# Redesigning a minibinder against demethylrebeccamycin-D-glucose O-methyltransferase

The target is bacterial demethylrebeccamycin-D-glucose O-methyltransferase: MNEDNVKKAYSSSKNVYDDILTQTKWWSKLYIRFFWNGINDNEIADKVLKMIPSDFAGKLLDVPVGTGIFTLGKYMTLPNVEITCIDYSGDMLLQAQKRFSDSKLRNVTCMQGDVGNLKFSNETFDIVLSMNGFHAFPDKEKAFSETARVIKKGGIFCGCFYIKGQCKRTDFIVNSLLAKKGWFTPPFQSLEELRSKLSAIYTQAEVVNQKSIAYFKCVK

Our starting binder: PKIYRGGTRAERRRVWKAEIVELLEIFLDLTIRFARYGDGDPAAVRAYIAALQHMIDLFDALDE

In silico complex, binder last:
Amino acid sequence: MNEDNVKKAYSSSKNVYDDILTQTKWWSKLYIRFFWNGINDNEIADKVLKMIPSDFAGKLLDVPVGTGIFTLGKYMTLPNVEITCIDYSGDMLLQAQKRFSDSKLRNVTCMQGDVGNLKFSNETFDIVLSMNGFHAFPDKEKAFSETARVIKKGGIFCGCFYIKGQCKRTDFIVNSLLAKKGWFTPPFQSLEELRSKLSAIYTQAEVVNQKSIAYFKCVK
Amino acid sequence: PKIYRGGTRAERRRVWKAEIVELLEIFLDLTIRFARYGDGDPAAVRAYIAALQHMIDLFDALDE
Repeated sequence: MNEDNVKKAYSSSKNVYDDILTQTKWWSKLYIRFFWNGINDNEIADKVLKMIPSDFAGKLLDVPVGTGIFTLGKYMTLPNVEITCIDYSGDMLLQAQKRFSDSKLRNVTCMQGDVGNLKFSNETFDIVLSMNGFHAFPDKEKAFSETARVIKKGGIFCGCFYIKGQCKRTDFIVNSLLAKKGWFTPPFQSLEELRSKLSAIYTQAEVVNQKSIAYFKCVK
Repeated sequence: PKIYRGGTRAERRRVWKAEIVELLEIFLDLTIRFARYGDGDPAAVRAYIAALQHMIDLFDALDE
């Protein structure tokens, strides 16, 4: 395989996640309809991102940033925000960095990191955003404690991720294949377990679900 | 293809779950192929639809 073919194959494998989440292809629409009971990831992302005030100014941590496909549009409206983006995957970070750079975002810094061991002081950020990441984190207890640690008092934790117990078909594919591929990491939270966990950490916790995806807003 | 209806209920359910996992692997591999190379191969498209249809039938059987 020549260099151009290797670069193309490597690049196109990274787009399957974005195609599924945005439901832009006929095959991704069938996958979401059948295996995820027709969730609308675009709607969920919109709801979560609206939890960030339109006039927000301050420090935002995005962990994990993934490819940046849902967040680009929101970040373009937040010129007075210092945005730090973290992902464990170098490949995801390269895609996010390219996406933000191509759109001329200058207030975004991308760095590789582990949510279970964040290299920031206590109470650094006004907002921590986490979309579609917690179901994949290997140490969820550390992820919950580290994200809470770096949020300022009165700060916001918002995001979304997979929860178990809502759809048997979804739970089956997660446990039988997607977890074995490393895309989902047990143990998983039920809706009530998530509500209990967040209410124990935060002074306010609003948790809603659309089928097997929970989305939430918490105030420290 | 036809849904296995032999054996005990427990045996049928084990067979159906195993078949779903095999079909899911094929389905996922084809999803990755479409993302990498597009959906222009008619044989790959047919295999994708067939795997999905068979999984629908197996999940319906599990819900009985």

Every structure and every change in binding here is a computed prediction, not a measurement.

## L24P and L28N

We begin in the binder's first helix, where Leu24 rests against the target's Phe35, Ile173 and Leu177, and Leu28 against Leu177 and Lys181. With both swapped, predicted binding is greatly reduced, and no reliable pose emerges. Proline may disrupt the helix, and asparagine may be too polar for this patch.

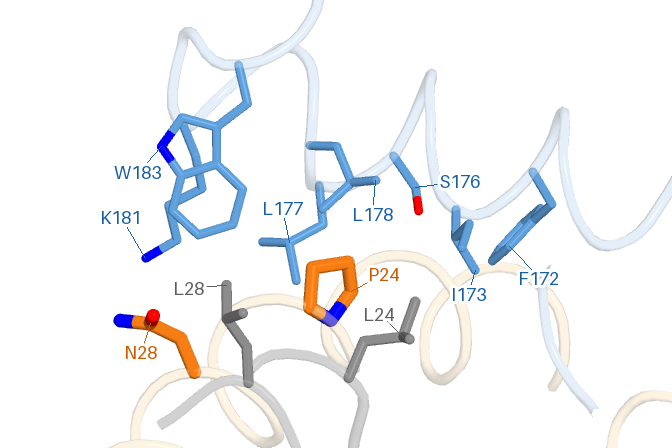
L24P and L28N on the earlier pose near target Ile173, Leu177 and Lys181, with old side chains gray, new ones orange and the target blue. Only one of the repeated predictions is pictured each time, with dashes for its possible hydrogen bonds; the text follows the consensus of the predictions, so the two can differ.

## V21T

Val21, in the same helix, touches the target's Phe172. With threonine, predicted binding is essentially unchanged. It only grazes Phe172 and target Ser176, but its valine-like shape may suffice.

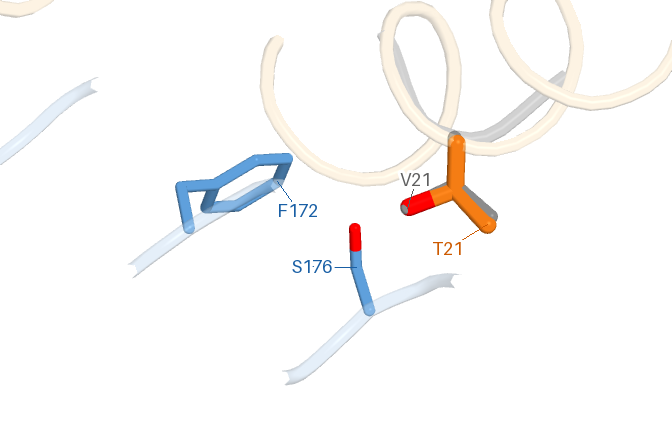
V21T beside target Phe172 and Ser176.

## E22R and E64Q

Neither Glu22, in the first helix, nor Glu64, at the binder's tail, holds a lasting target contact. This candidate is predicted to bind better and becomes the incumbent, our design to beat. The new residues make no lasting contacts either, and binder Met55 leaves target Phe35. Contacts don't explain the gain, though shedding negative charge might.

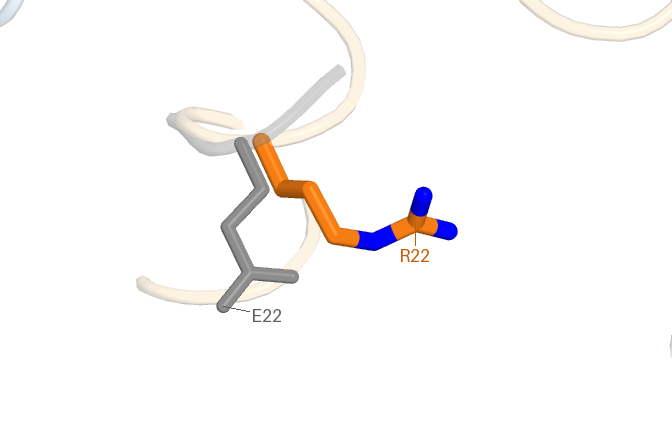
E22R, with no target residue close enough to draw.

## K17R and L52V

Lys17, in the first helix, lies against target Phe172, while Leu52, in the second, meets target Leu30 and Phe34. The modelled interaction gets weaker. Both replacements keep those partners. Valine may fill the space less well, but arginine could equally be responsible.

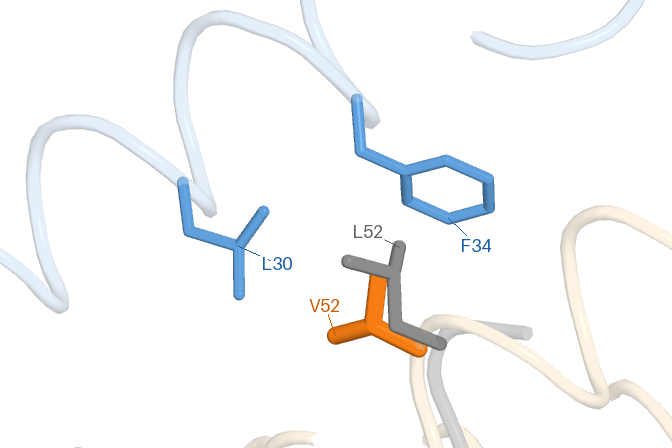
L52V beside target Leu30 and Phe34.

## Y48V

Tyr48, in the second helix, contacts the target's Trp26 and Trp27 and hydrogen-bonds to the Trp27 backbone. The swap is expected to reduce affinity. Valine reaches only Trp26, so losing the ring and its hydrogen bond is the likely cost.

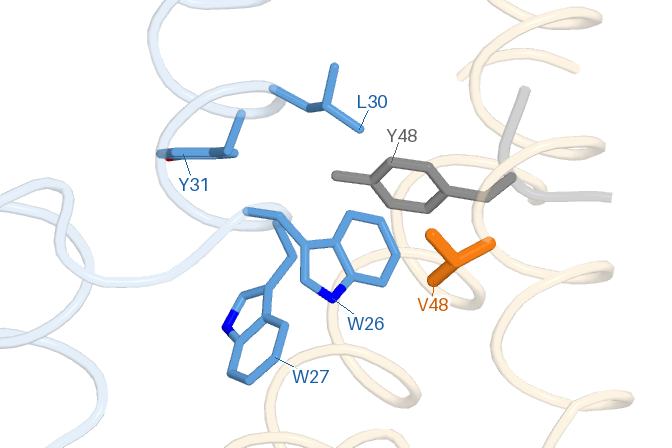
Y48V among target Trp26, Trp27, Leu30 and Tyr31.

## T31I and R36L

Back in the first helix, Thr31 sits against target Ile20 and Trp27, and Arg36 just brushes target Ser12. This candidate is far inferior by the score, and its placement is uncertain. Isoleucine might crowd the site, but we cannot separate the swaps.

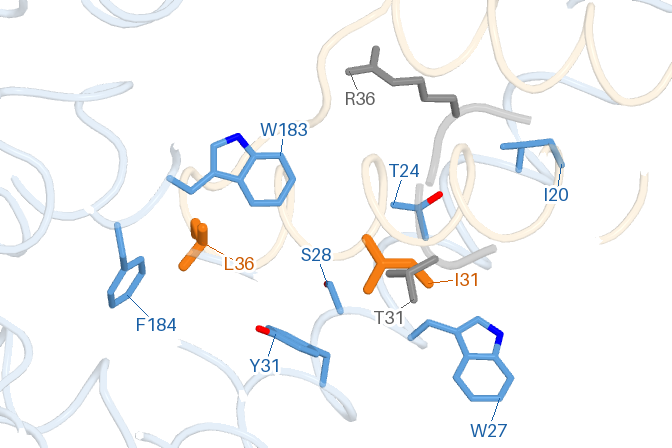
T31I and R36L, with target residues including Ile20, Trp27 and Tyr31.

## F34I

The binder's own Phe34, late in the first helix, leans on target Trp26 and Trp27. The candidate is predicted to bind worse. Isoleucine still reaches both tryptophans, but a flat ring probably suits them better than a branched chain.

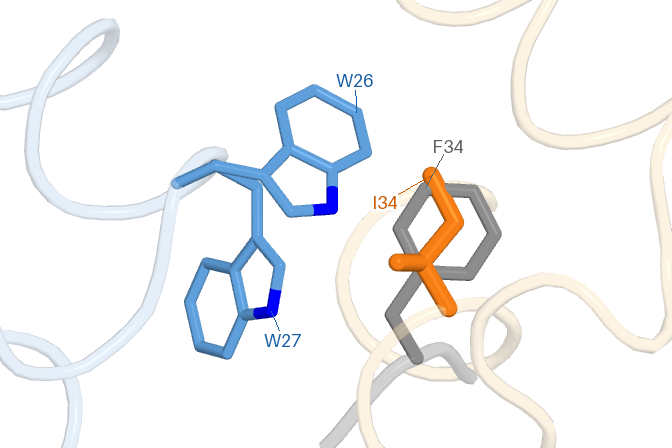
F34I beside target Trp26 and Trp27, with the old binder overlaid on the new pose.

## L24A and D39P

Leu24 now touches target Phe35 and Ile173. Asp39, in the loop between the helices, rests on target Trp26 and hydrogen-bonds to it. Predicted binding is improved, and we have a new incumbent.

Ala24 keeps only Phe35, while Pro39 gives up the hydrogen bond and lies against both Trp26 and Trp27. The binder's Glu25, Phe27 and Leu28 gain contact with target Lys181, Leu30 and Tyr31, respectively. Alanine may let the helix settle closer, and proline's ring may suit the tryptophans, though neither is tested alone.

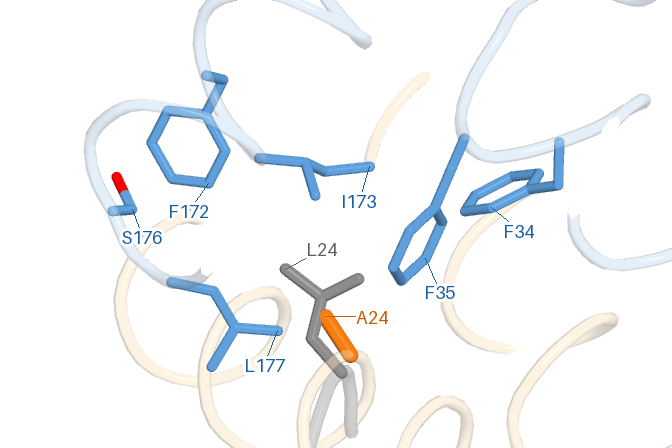
L24A near target Phe35, Ile173 and Leu177.

## V21L and F34Y

Val21 contacts target Phe172, and binder Phe34 now contacts target Trp27. The modelled interaction gets much weaker. Leucine adds target Leu177 and tyrosine adds Trp26, yet binder Glu25 loses its salt bridge to target Lys181. Perhaps the extra bulk nudges the helix out of place.

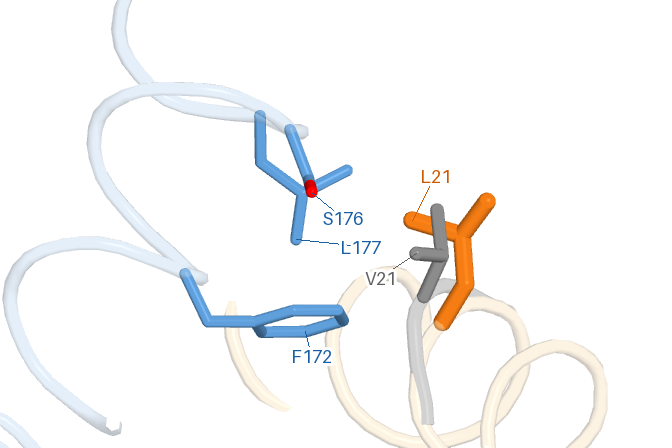
V21L beside target Phe172, Ser176 and Leu177.

## K17F

Next, Lys17, which rests on target Phe172, becomes aromatic. We expect this to reduce affinity sharply. Phenylalanine keeps that contact, but binder Ala24 leaves target Phe35, and Glu25 parts from target Lys181. A rigid ring here may disturb the fit farther along the helix.

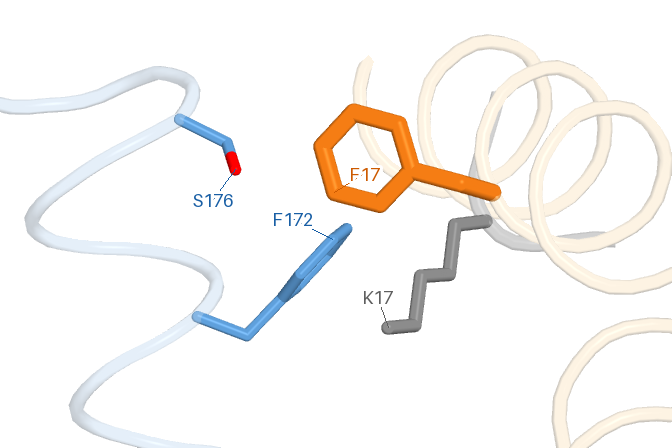
K17F near target Phe172 and Ser176, with the old binder overlaid on the new pose.

## R36E and L52F

Arg36 has no persistent partner at this point, and Leu52 lies against target Leu30 and Phe34. The candidate is inferior by the score. Glu36 finds no partner and Phe52 keeps leucine's, so the contacts leave the cause open. Either charge reversal or bulk could matter.

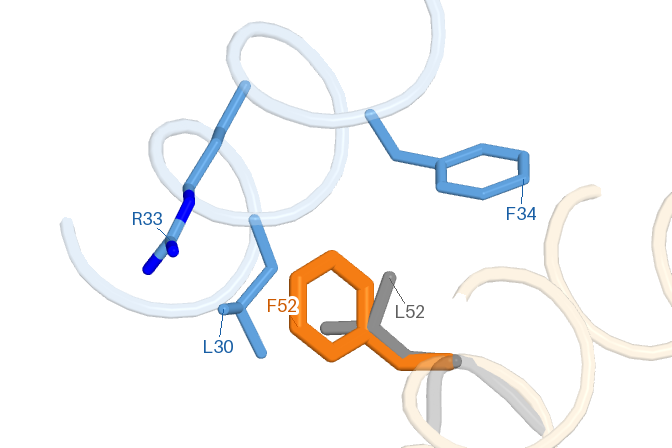
L52F near target Leu30, Arg33 and Phe34, with the old binder overlaid on the new pose.

## D29E and R36N

Asp29, in the first helix, skims target Lys181, while Arg36 remains unengaged. Predicted binding stays about level, and we keep the incumbent. Neither replacement holds on to the target, suggesting that these positions contribute little directly.

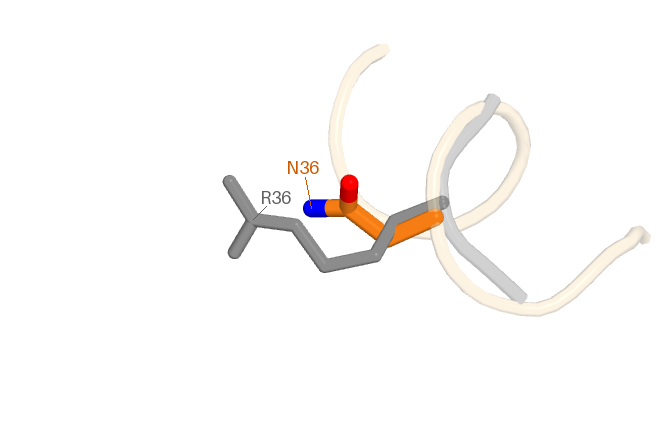
R36N, with the old binder overlaid on the new pose and no target residue close enough to draw.

## A24L and F34L

Ala24 touches target Phe35, and binder Phe34 touches target Trp27. With leucine at both, the candidate is predicted to bind far worse and has no dependable pose. Restoring bulk at 24 and removing the ring at 34 are both plausible causes.

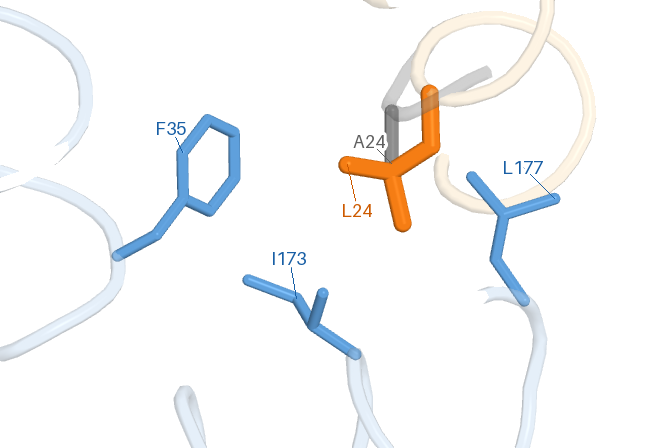
A24L near target Phe35, Ile173 and Leu177.

## I32L

Ile32, in the first helix, meets the target's loop residues Val16 and Trp183. This swap is expected to enhance affinity, and it joins the incumbent. Leucine retains only Trp183, but binder Leu28 gains target Phe35 and binder Val45 regains Trp26. Leucine favors helices more than isoleucine does, which may help its neighbors sit well.

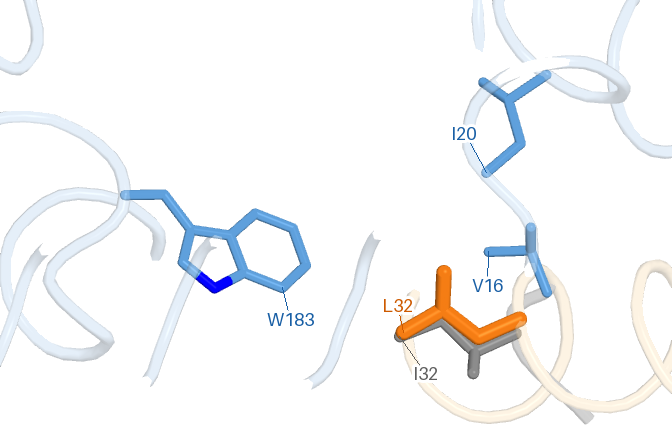
I32L beside target Val16, Ile20 and Trp183.

## F34M and Y48V

Binder Phe34 and Tyr48 both contact target Trp26 and Trp27, with Tyr48 also reaching Leu30 and hydrogen-bonding to the Trp27 backbone. Predicted binding falls steeply. The pose shifts, the hydrogen bond disappears, and each replacement keeps only Trp27. The result suggests again that these tryptophans prefer aromatic partners.

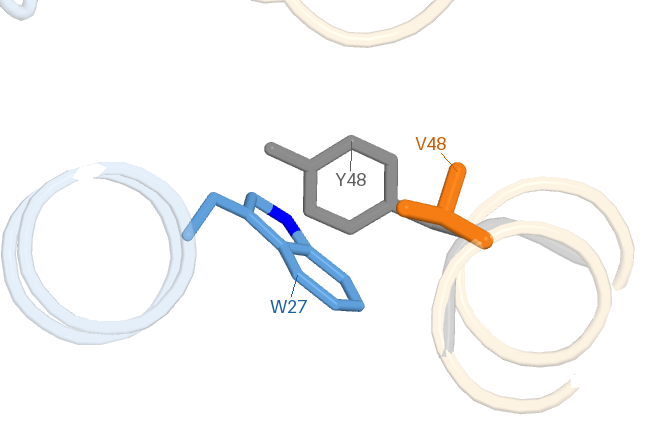
Y48V beside target Trp27, with the old binder overlaid on the new pose.

## I20M

The binder's Ile20, in the first helix, presses against target Phe172. With methionine, the modelled interaction is much weaker. That contact survives, but binder Lys17 loses Phe172, and the salt bridge to target Lys181 passes from binder Glu25 to Asp29. The longer, more flexible chain may position the helix poorly.

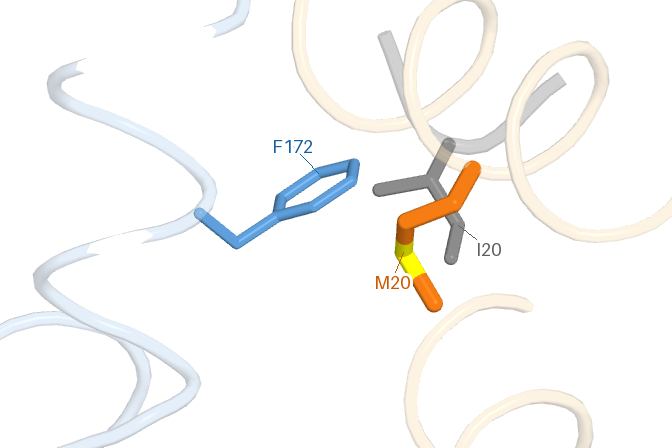
I20M beside target Phe172.

## A24F

Ala24, whose partner is target Phe35, now becomes phenylalanine. The candidate is markedly inferior by the score. The ring reaches target Tyr31, Phe35, Ile173, Leu177 and Leu178, but the binder's Glu25, Phe27 and Leu28 lose the very contacts they gained with L24A and D39P. It probably acts as a wedge, so touching more of the target need not mean fitting better.

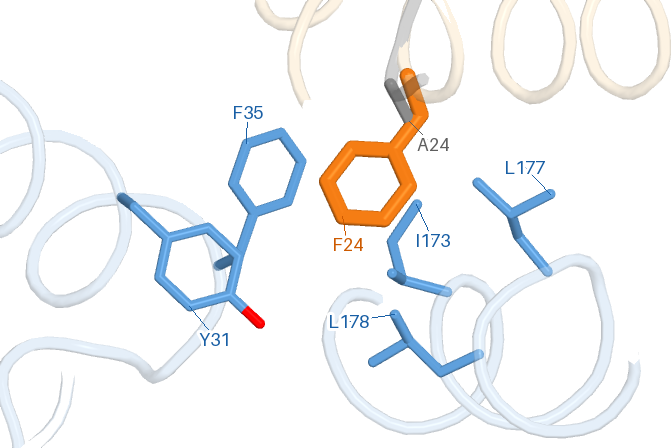
A24F among target Tyr31, Phe35, Ile173, Leu177 and Leu178.

## E25V and F59S

Glu25 lies along target Leu177 and Lys181, forming a salt bridge with the lysine. Phe59, in the second helix, contacts target Phe34, Arg169, Phe172 and Ile173. Predicted binding is severely reduced, with no trustworthy pose. Losing the charge pair, the large hydrophobic anchor or both could be responsible.

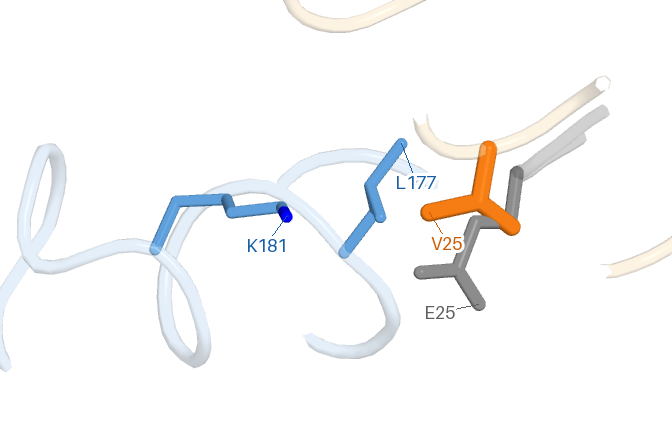
E25V beside target Leu177 and Lys181.

## The resulting design

The best design carries E22R, L24A, I32L, D39P and E64Q: PKIYRGGTRAERRRVWKAEIVRLAEIFLDLTLRFARYGPGDPAAVRAYIAALQHMIDLFDALDQ

It is predicted to bind far better than the starting binder, and its interface is modelled with confidence.

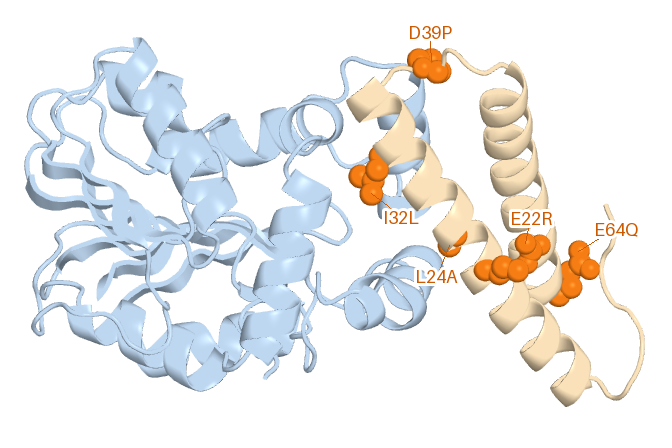
The final complex, with the target pale blue, the binder pale orange and the changed side chains as orange spheres.

## What this target wants

The predictions favor a largely hydrophobic face with carefully sized side chains. Around the target's Trp26 and Trp27, they favor the binder's aromatic Phe34 and Tyr48, the latter with its backbone hydrogen bond, alongside Pro39. At target Phe172, they favor keeping the binder's Lys17 and Ile20, with valine or threonine at 21.

In the middle, the preferred binder has a small residue at 24, leucine at 32 against target Trp183, and Glu25 paired with target Lys181. Binder Phe27, Leu28, Thr31, Leu52 and Phe59 complete the core, though none is probed alone. Positions 29 and 36 tolerate the polar pair glutamate and asparagine, and removing negative charge at 22 and 64 together appears helpful.

The models argue against phenylalanine at 17 or 24, methionine at 20, and stripping the rings from 34 or 48. Above all, they disfavor bulk that wins local contacts while unseating the rest of the helix.